Interviewer: What surface does this antibody Fv cover on its target, a DUF3303 domain-containing protein from Methanosarcinaceae?

The target sequence is: MLYMEIITWDPKDDMETAKRYAEWKPPEGYNVLGVWNDIASCRVFILSEVDNAEAYAAATLPWRDITRCETVLVMENDKFMEIAAKFGEM

The starting heavy and light chains are: VH: EVQLVQSGAEVKKPGESLKISCKGSGYTFTNYWVGWVRQMPGKGLEWMGDIYPKYNLITYSEKFKVQVTISADKSISTAYLQWSSLKASDTAMYYCARLLKEKGGINYRILEYWGQGTLVTVSS VL: DIVMTQTPLSLSVTPGQPASISCRSSQSPPYFFNPPEPHWYLQKPGQSPQLLIYKVSNRASGVPDRFSGSGSGTDFTLKISRVEAEDVGVYYCSQSSVSSATFGQGTKVEIK

Co-folded model of the target and the binder:
Amino acid sequence: MLYMEIITWDPKDDMETAKRYAEWKPPEGYNVLGVWNDIASCRVFILSEVDNAEAYAAATLPWRDITRCETVLVMENDKFMEIAAKFGEM
Amino acid sequence: EVQLVQSGAEVKKPGESLKISCKGSGYTFTNYWVGWVRQMPGKGLEWMGDIYPKYNLITYSEKFKVQVTISADKSISTAYLQWSSLKASDTAMYYCARLLKEKGGINYRILEYWGQGTLVTVSS
Amino acid sequence: DIVMTQTPLSLSVTPGQPASISCRSSQSPPYFFNPPEPHWYLQKPGQSPQLLIYKVSNRASGVPDRFSGSGSGTDFTLKISRVEAEDVGVYYCSQSSVSSATFGQGTKVEIK
């Protein structure tokens, strides 16, 4: 499953979050495909391929003390339009 | 066994287009990054870019991003490198490689398995 | 971009003797999610490159244990404990960044 994780932290924790991320390694089953930083705010966007709920939990639970994670199920635009067209045929 | 088989040598003239191929076998093609590397005659290695075929995610070297197009066809397990207008300076050996993928991770650009290379000669 | 500088550019070695190749990166500080850990490749005469060492010190599958990698910061080293005739070729170090990868200029290893 392909996800976009939107990870936000408090400005006062910016240095601590950065230090922790520098040492963090993605767990088994959590494949990071892209990372985009919000230039103006304390958040990051991570495009991930996640094998199962256990992998997702291993990636996110260690961060619950300092970050908020919003996880959105996504797909590439061309595939989405193909699927949407089939619903229009009903 | 993992194999990457590239298309044959090409002799072209300046201004012509070209699309070279890299067919992967012995693994799930869509689950691995495929990278492209240029080696000019008598020179070292230059990373050109890579593609994750499953989601068509492409990263280009800044040097090459306006010069080439990287693509893939998942249905035939094949990655492509193409030029719309070749220059004499494009004369080189071009390698594809499957990147190493750890269980969980990030693209570290580790070129684990290499194709045999495609020699492209561009001359008048 | 990161510049990878290899020394020496050429090396002549008597079979059975050790060899050492240095690789220095132009940037020290790591950054998030994409640590600048170098890799080593060998291109034997007339062949495609092959992976030897990845992420500083991990040997790739099938690579003999006479090959080892070490280093930290900006300074990294590939060592061959006992050079054999099959080890001739050009050795490249490589390091990635967020959106790119760079290779050193290569070190040609010959048997003397």

Designer: It covers an exposed stretch of beta strands and part of a neighbouring helix. The structures and every effect on binding described here are computed predictions, not measurements. Numbering is sequential along each chain, with no antibody scheme, and binder residues are marked heavy or light.

At the start, heavy Y52, Y55 and L57 gather around target L33. Target E49 takes hydrogen bonds from both tyrosines and salt bridges from heavy K54 and K101. The backbone of CDR-H3 pairs with target Y30 and V32, while light F33 rests against target Y21, W24 and V35.

Interviewer: What does heavy N107D do?

Designer: It is predicted to stabilize the complex. The asparagine in CDR-H3 only grazes target V32, whereas the aspartate pairs with that backbone, hydrogen-bonds to target N31 and lies against L33. Heavy E102 and G104 also gain backbone hydrogen bonds to target N31, suggesting that the loop settles along the strand. This mutant becomes the parent sequence, the baseline for further mutations.

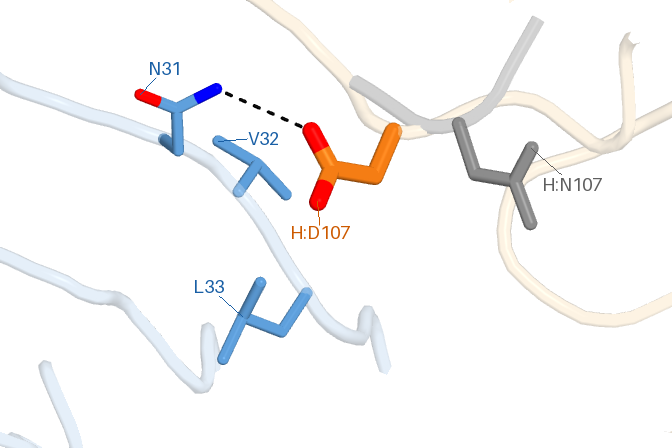
Heavy N107D, with the old side chain in gray, the new one in orange and target N31, V32 and L33 in blue. In every panel, a dashed line is a polar contact in that particular model; some don't hold up in repeat predictions, and the text doesn't count them.

Interviewer: How about light F32G, in CDR-L1?

Designer: The modelled interface improves. Phenylalanine leans on target D14 and A18, while glycine just brushes A18 and Y21. However, light F33 gains contacts with target T17 and V44, and heavy W33 with target L33. Removing one ring may let its neighbour sit better. The parent sequence now carries both mutations.

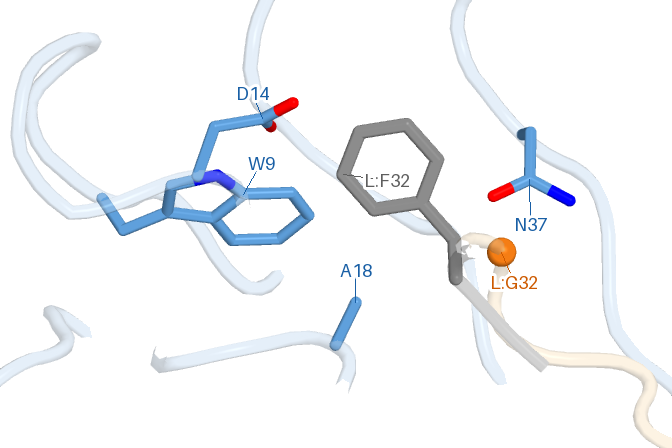
Light F32G beside target W9, D14, A18 and N37.

Interviewer: What happens with heavy G105P?

Designer: It is predicted to destabilize the complex severely. This CDR-H3 glycine bonds to the backbone of target Y30 and V32, and the mutant cannot be placed reliably. Proline lacks an amide hydrogen and restricts backbone shape, either of which could spoil that pairing.

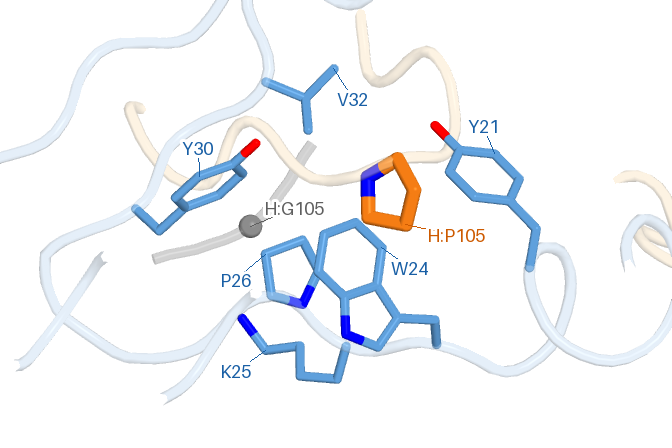
Heavy G105P laid onto the parent's pose, near target Y21, W24, K25, P26, Y30 and V32.

Interviewer: And heavy D107N?

Designer: The modelled interface deteriorates sharply. Restoring asparagine trades the aspartate's hydrogen bonds and packing for a faint touch on target V32. Heavy E102 and G104 lose their backbone bonds to target N31, and heavy G104 another to target K25. The carboxylate appears to organize more than its own contacts.

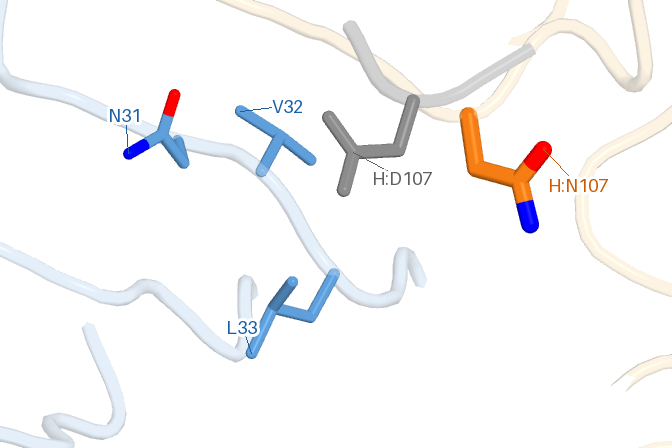
Heavy D107N beside target N31, V32 and L33.

Interviewer: How does light F33V fare?

Designer: This mutation is predicted to destabilize the complex. In the parent sequence, this CDR-L1 ring nestles among target W9, T17, A18, Y21, N37 and V44. Valine keeps no lasting contact, probably because it is too short. Light N34 picks up target A22, but light P35 leaves target Y21.

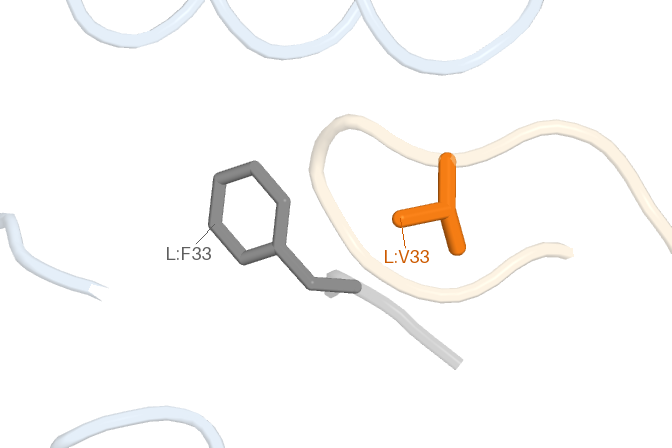
Light F33V, with the parent binder laid onto the mutant's pose.

Interviewer: What about heavy D107G?

Designer: The modelled interface deteriorates. Glycine keeps the backbone pairing with target V32 but gives up the bond to N31 and the contact with L33. Heavy E102, heavy G104 and light F33 each lose a backbone hydrogen bond too. Backbone pairing alone seems unable to replace the aspartate.

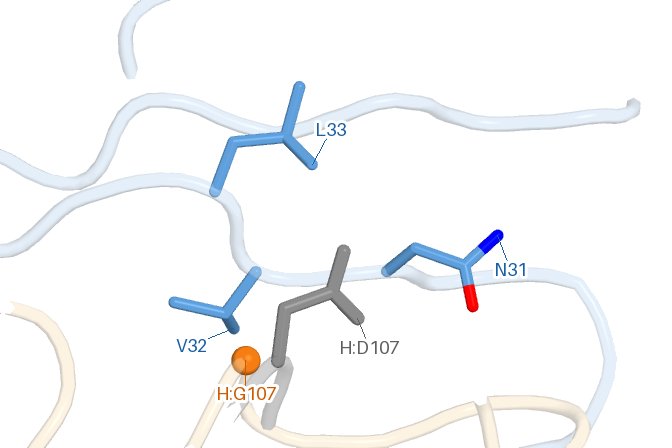
Heavy D107G with target N31, V32 and L33.

Interviewer: What is the effect of heavy K101R?

Designer: The modelled interface is essentially unchanged. Both residues form a salt bridge from CDR-H3 to target E49, and arginine's added contact with target N31 brings no evident benefit. Either positive side chain seems to serve, and the parent sequence keeps lysine.

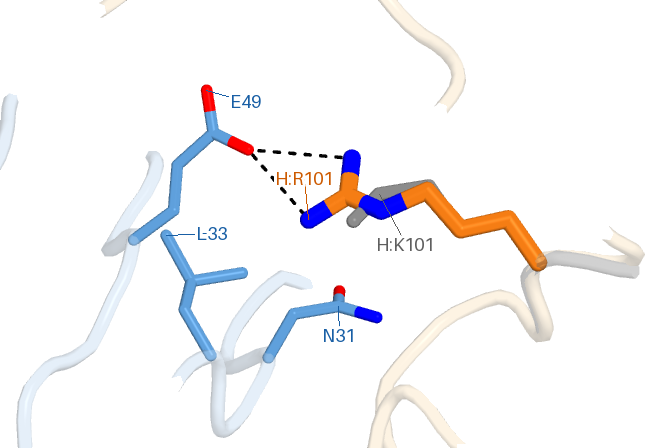
Heavy K101R near target N31, L33 and E49.

Interviewer: And heavy N56S, in CDR-H2?

Designer: The predicted stability stays about level. Asparagine scarcely reaches target E76, and serine has no regular partner, which suggests a peripheral position. Light Y31 gains a hydrogen bond to target D14 and contact with A18, without a net advantage. The mutation is not carried forward.

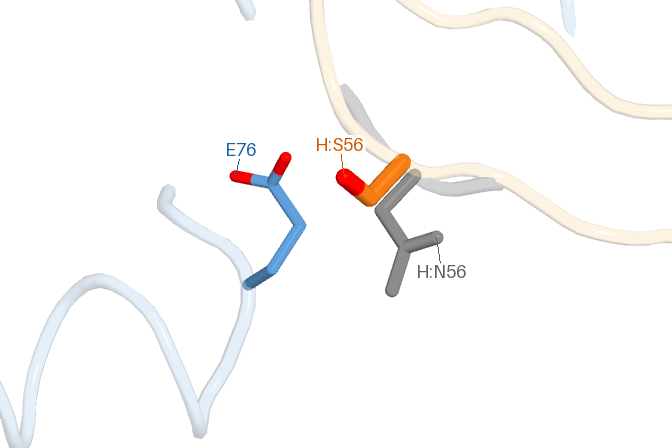
Heavy N56S near target E76.

Interviewer: What comes of heavy L57W?

Designer: It is predicted to destabilize the complex greatly. This CDR-H2 leucine fits against target L33 and L47, and with tryptophan no dependable arrangement emerges. The indole is presumably too bulky for that hydrophobic spot.

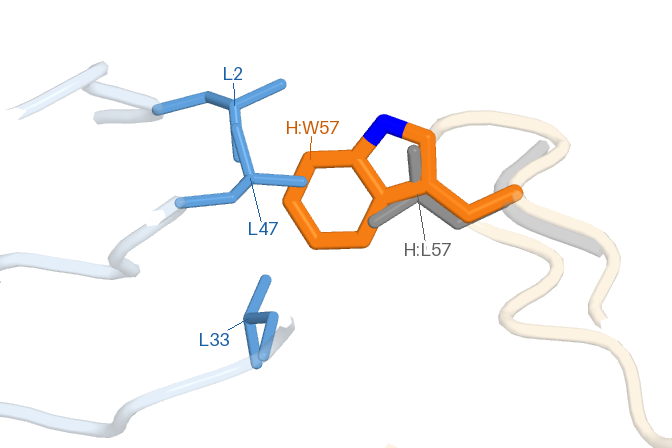
Heavy L57W laid onto the parent's pose, beside target L2, L33 and L47.

Interviewer: How does heavy D107L compare?

Designer: The modelled interface deteriorates badly. Aspartate engages target N31, V32 and L33, whereas the leucine mutant's placement is uncertain. Leucine's side chain cannot hydrogen-bond, but polar asparagine also falls short, so the likely preference is for the carboxylate itself.

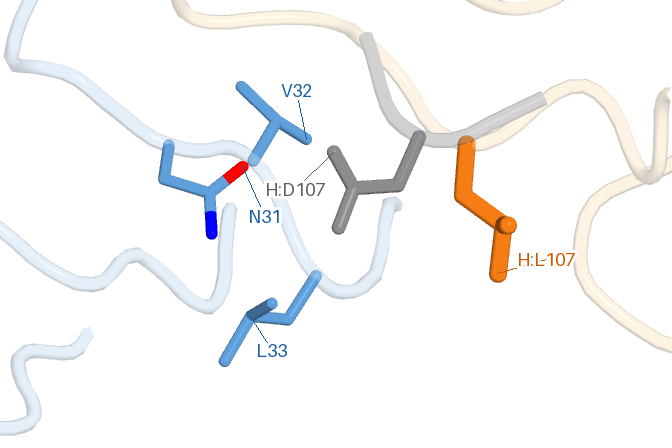
Heavy D107L alongside target N31, V32 and L33.

Interviewer: What does light F33L do?

Designer: It is predicted to destabilize the complex. The ring's broad packing gives way to glancing contacts with target Y21, A22 and N37, and light P35 again loses target Y21. Taken with valine, this suggests that hydrophobicity is not enough, and that the site suits a large, flat ring.

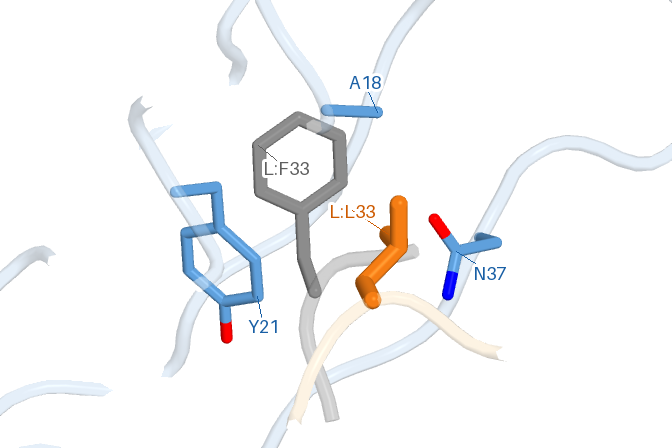
Light F33L near target A18, Y21 and N37, with the parent binder laid onto the mutant's pose.

Interviewer: And heavy W33M, in CDR-H1?

Designer: Here the modelled interface deteriorates. Tryptophan presses on target L33, which methionine hardly reaches. Heavy Y55 also loses target L33, heavy G104 its bond to target K25, and light F33 its contact with target T17. Heavy N56 gains a hydrogen bond to target E76, but heavy K74 approaches the like-charged target K79. Such scattered changes suggest that the binder shifts without the indole.

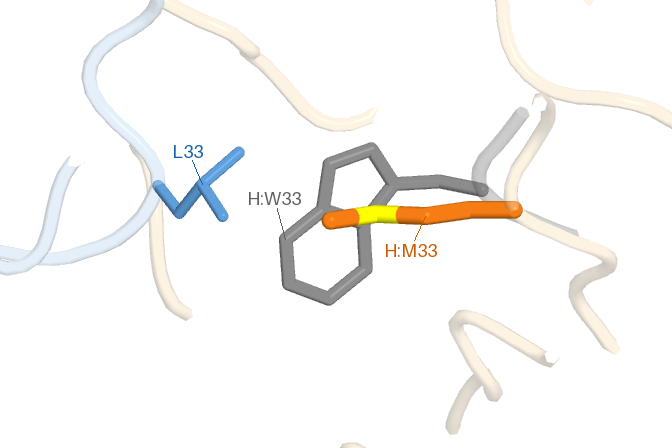
Heavy W33M beside target L33.

Interviewer: How does heavy G105H turn out?

Designer: The modelled interface deteriorates drastically. Where glycine pairs with the backbone of target Y30 and V32, the histidine mutant has no trustworthy placement. Unlike proline, histidine keeps its amide hydrogen, so a missing donor cannot account for both results. More likely, the loop lies too close to the target to admit a side chain here, or needs a backbone shape that only glycine adopts easily.

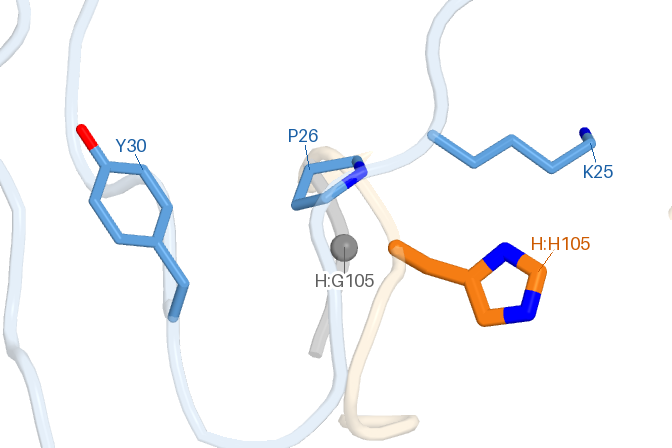
Heavy G105H near target K25, P26 and Y30.

Interviewer: What about heavy Y52L?

Designer: The mutation is predicted to destabilize the complex. Leucine at this CDR-H2 position still meets target L33 but loses tyrosine's packing and hydrogen bond with E49. Heavy W33 comes off target L33, and heavy G104 loses its bond to target K25. Tyrosine probably suits the spot because it serves a hydrophobic residue and an acidic one at once.

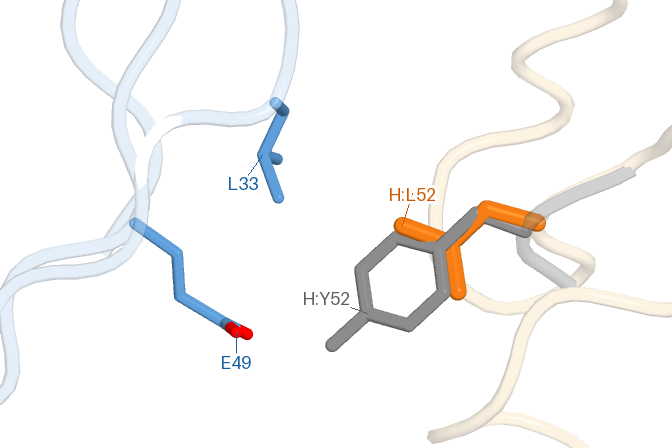
Heavy Y52L beside target L33 and E49.

Interviewer: What follows from heavy R109K, in CDR-H3?

Designer: It is predicted to stabilize the complex. Neither arginine nor lysine stays in touch with the target. Elsewhere, light P35 gains contact with target A22, while light V98 loses contact with target V32. These contacts do not explain the gain, though an indirect effect on the loop is possible. The mutation joins the parent sequence.

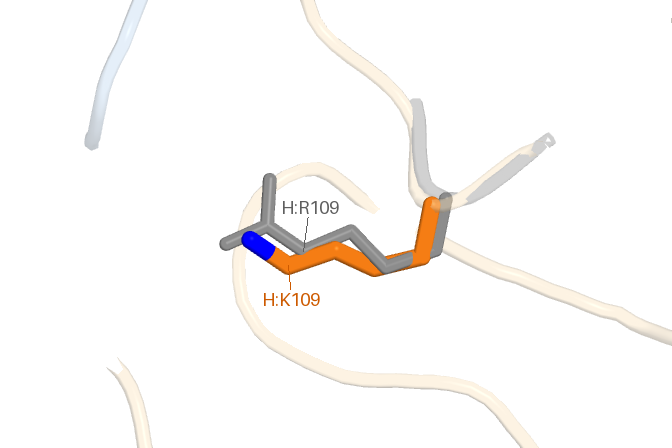
Heavy R109K, with no target residue near enough to be drawn.

Interviewer: And heavy K103R, in the same loop?

Designer: The modelled interface deteriorates steeply. Lysine only skims target E28 and N31, yet the arginine mutant cannot be positioned with any certainty. The charge is the same, and such light contacts leave the size of the loss unexplained. The broader guanidinium group may be hard to accommodate, but that is a guess.

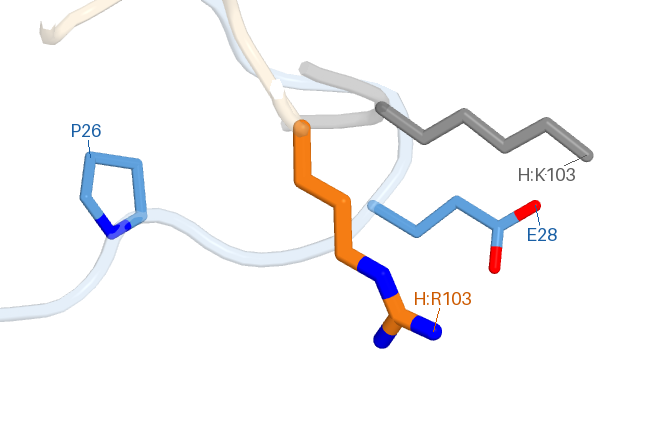
Heavy K103R laid onto the parent's pose, near target P26 and E28.

Interviewer: What does light S99F do, in CDR-L3?

Designer: It is predicted to destabilize the complex. Serine makes only marginal contact with target V35, while phenylalanine lies across target G34, V35 and W36, and heavy Y55 gains a hydrogen bond to the backbone of target M1. But heavy W33 loses target L33, and light P35 loses target Y21 and A22. The new ring may win its local contacts by nudging the binder away from more useful ones, and the parent sequence keeps serine.

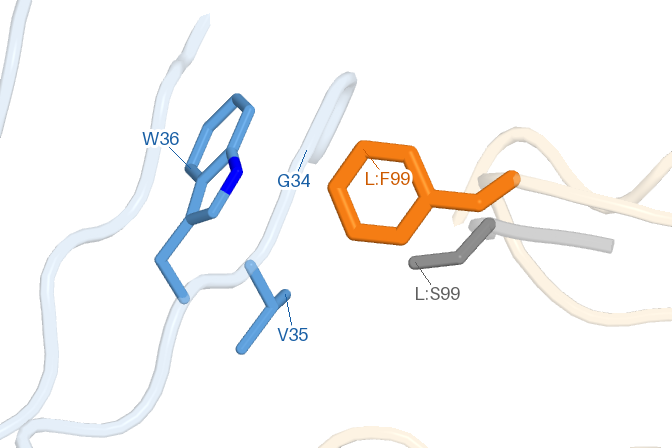
Light S99F beside target G34, V35 and W36.

Interviewer: Which sequence comes out best overall?

Designer: The one carrying heavy N107D, light F32G and heavy R109K. Its modelled interface is far better than that of the starting sequence, although confidence in the predicted arrangement is only moderate.

Its heavy and light chains are: VH: EVQLVQSGAEVKKPGESLKISCKGSGYTFTNYWVGWVRQMPGKGLEWMGDIYPKYNLITYSEKFKVQVTISADKSISTAYLQWSSLKASDTAMYYCARLLKEKGGIDYKILEYWGQGTLVTVSS VL: DIVMTQTPLSLSVTPGQPASISCRSSQSPPYGFNPPEPHWYLQKPGQSPQLLIYKVSNRASGVPDRFSGSGSGTDFTLKISRVEAEDVGVYYCSQSSVSSATFGQGTKVEIK

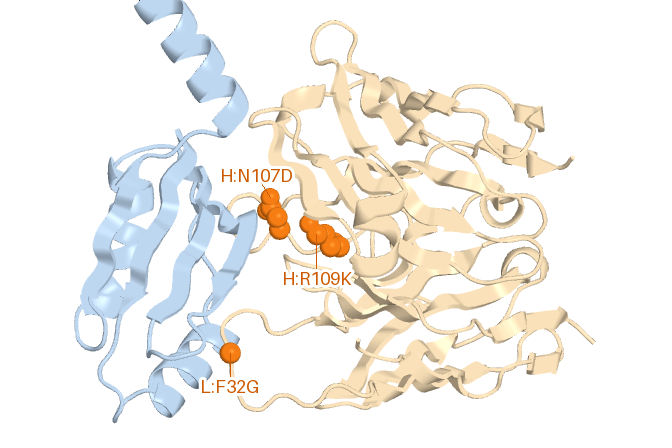
The whole final complex, with the target in pale blue, the binder in pale orange and the side chains that differ from the start as orange spheres.

Interviewer: So what does this target want from a binder?

Designer: The predictions favor a CDR-H3 that runs closely along target Y30, N31 and V32, with glycine at heavy 105 and aspartate at heavy 107 supporting the hydrogen bonds. Around target L33 they favor a hydrophobic cluster, with a large aromatic at heavy 33, tyrosine at heavy 52 and a leucine-sized residue at heavy 57. Target E49 is met by the hydroxyls of heavy Y52 and Y55 and by positive charges at heavy 54 and 101, where 101 takes lysine or arginine. On the helix side, they favor phenylalanine at light 33, next to glycine rather than another ring at light 32.

They argue against added bulk at heavy 57, heavy 105 or light 99, against uncharged replacements for heavy D107, and against exchanging the rings at heavy 33, heavy 52 or light 33 for smaller hydrophobic side chains. They also favor lysine over arginine at heavy 103 and 109, so even a swap that preserves charge, at a position with little or no target contact, should not be assumed neutral.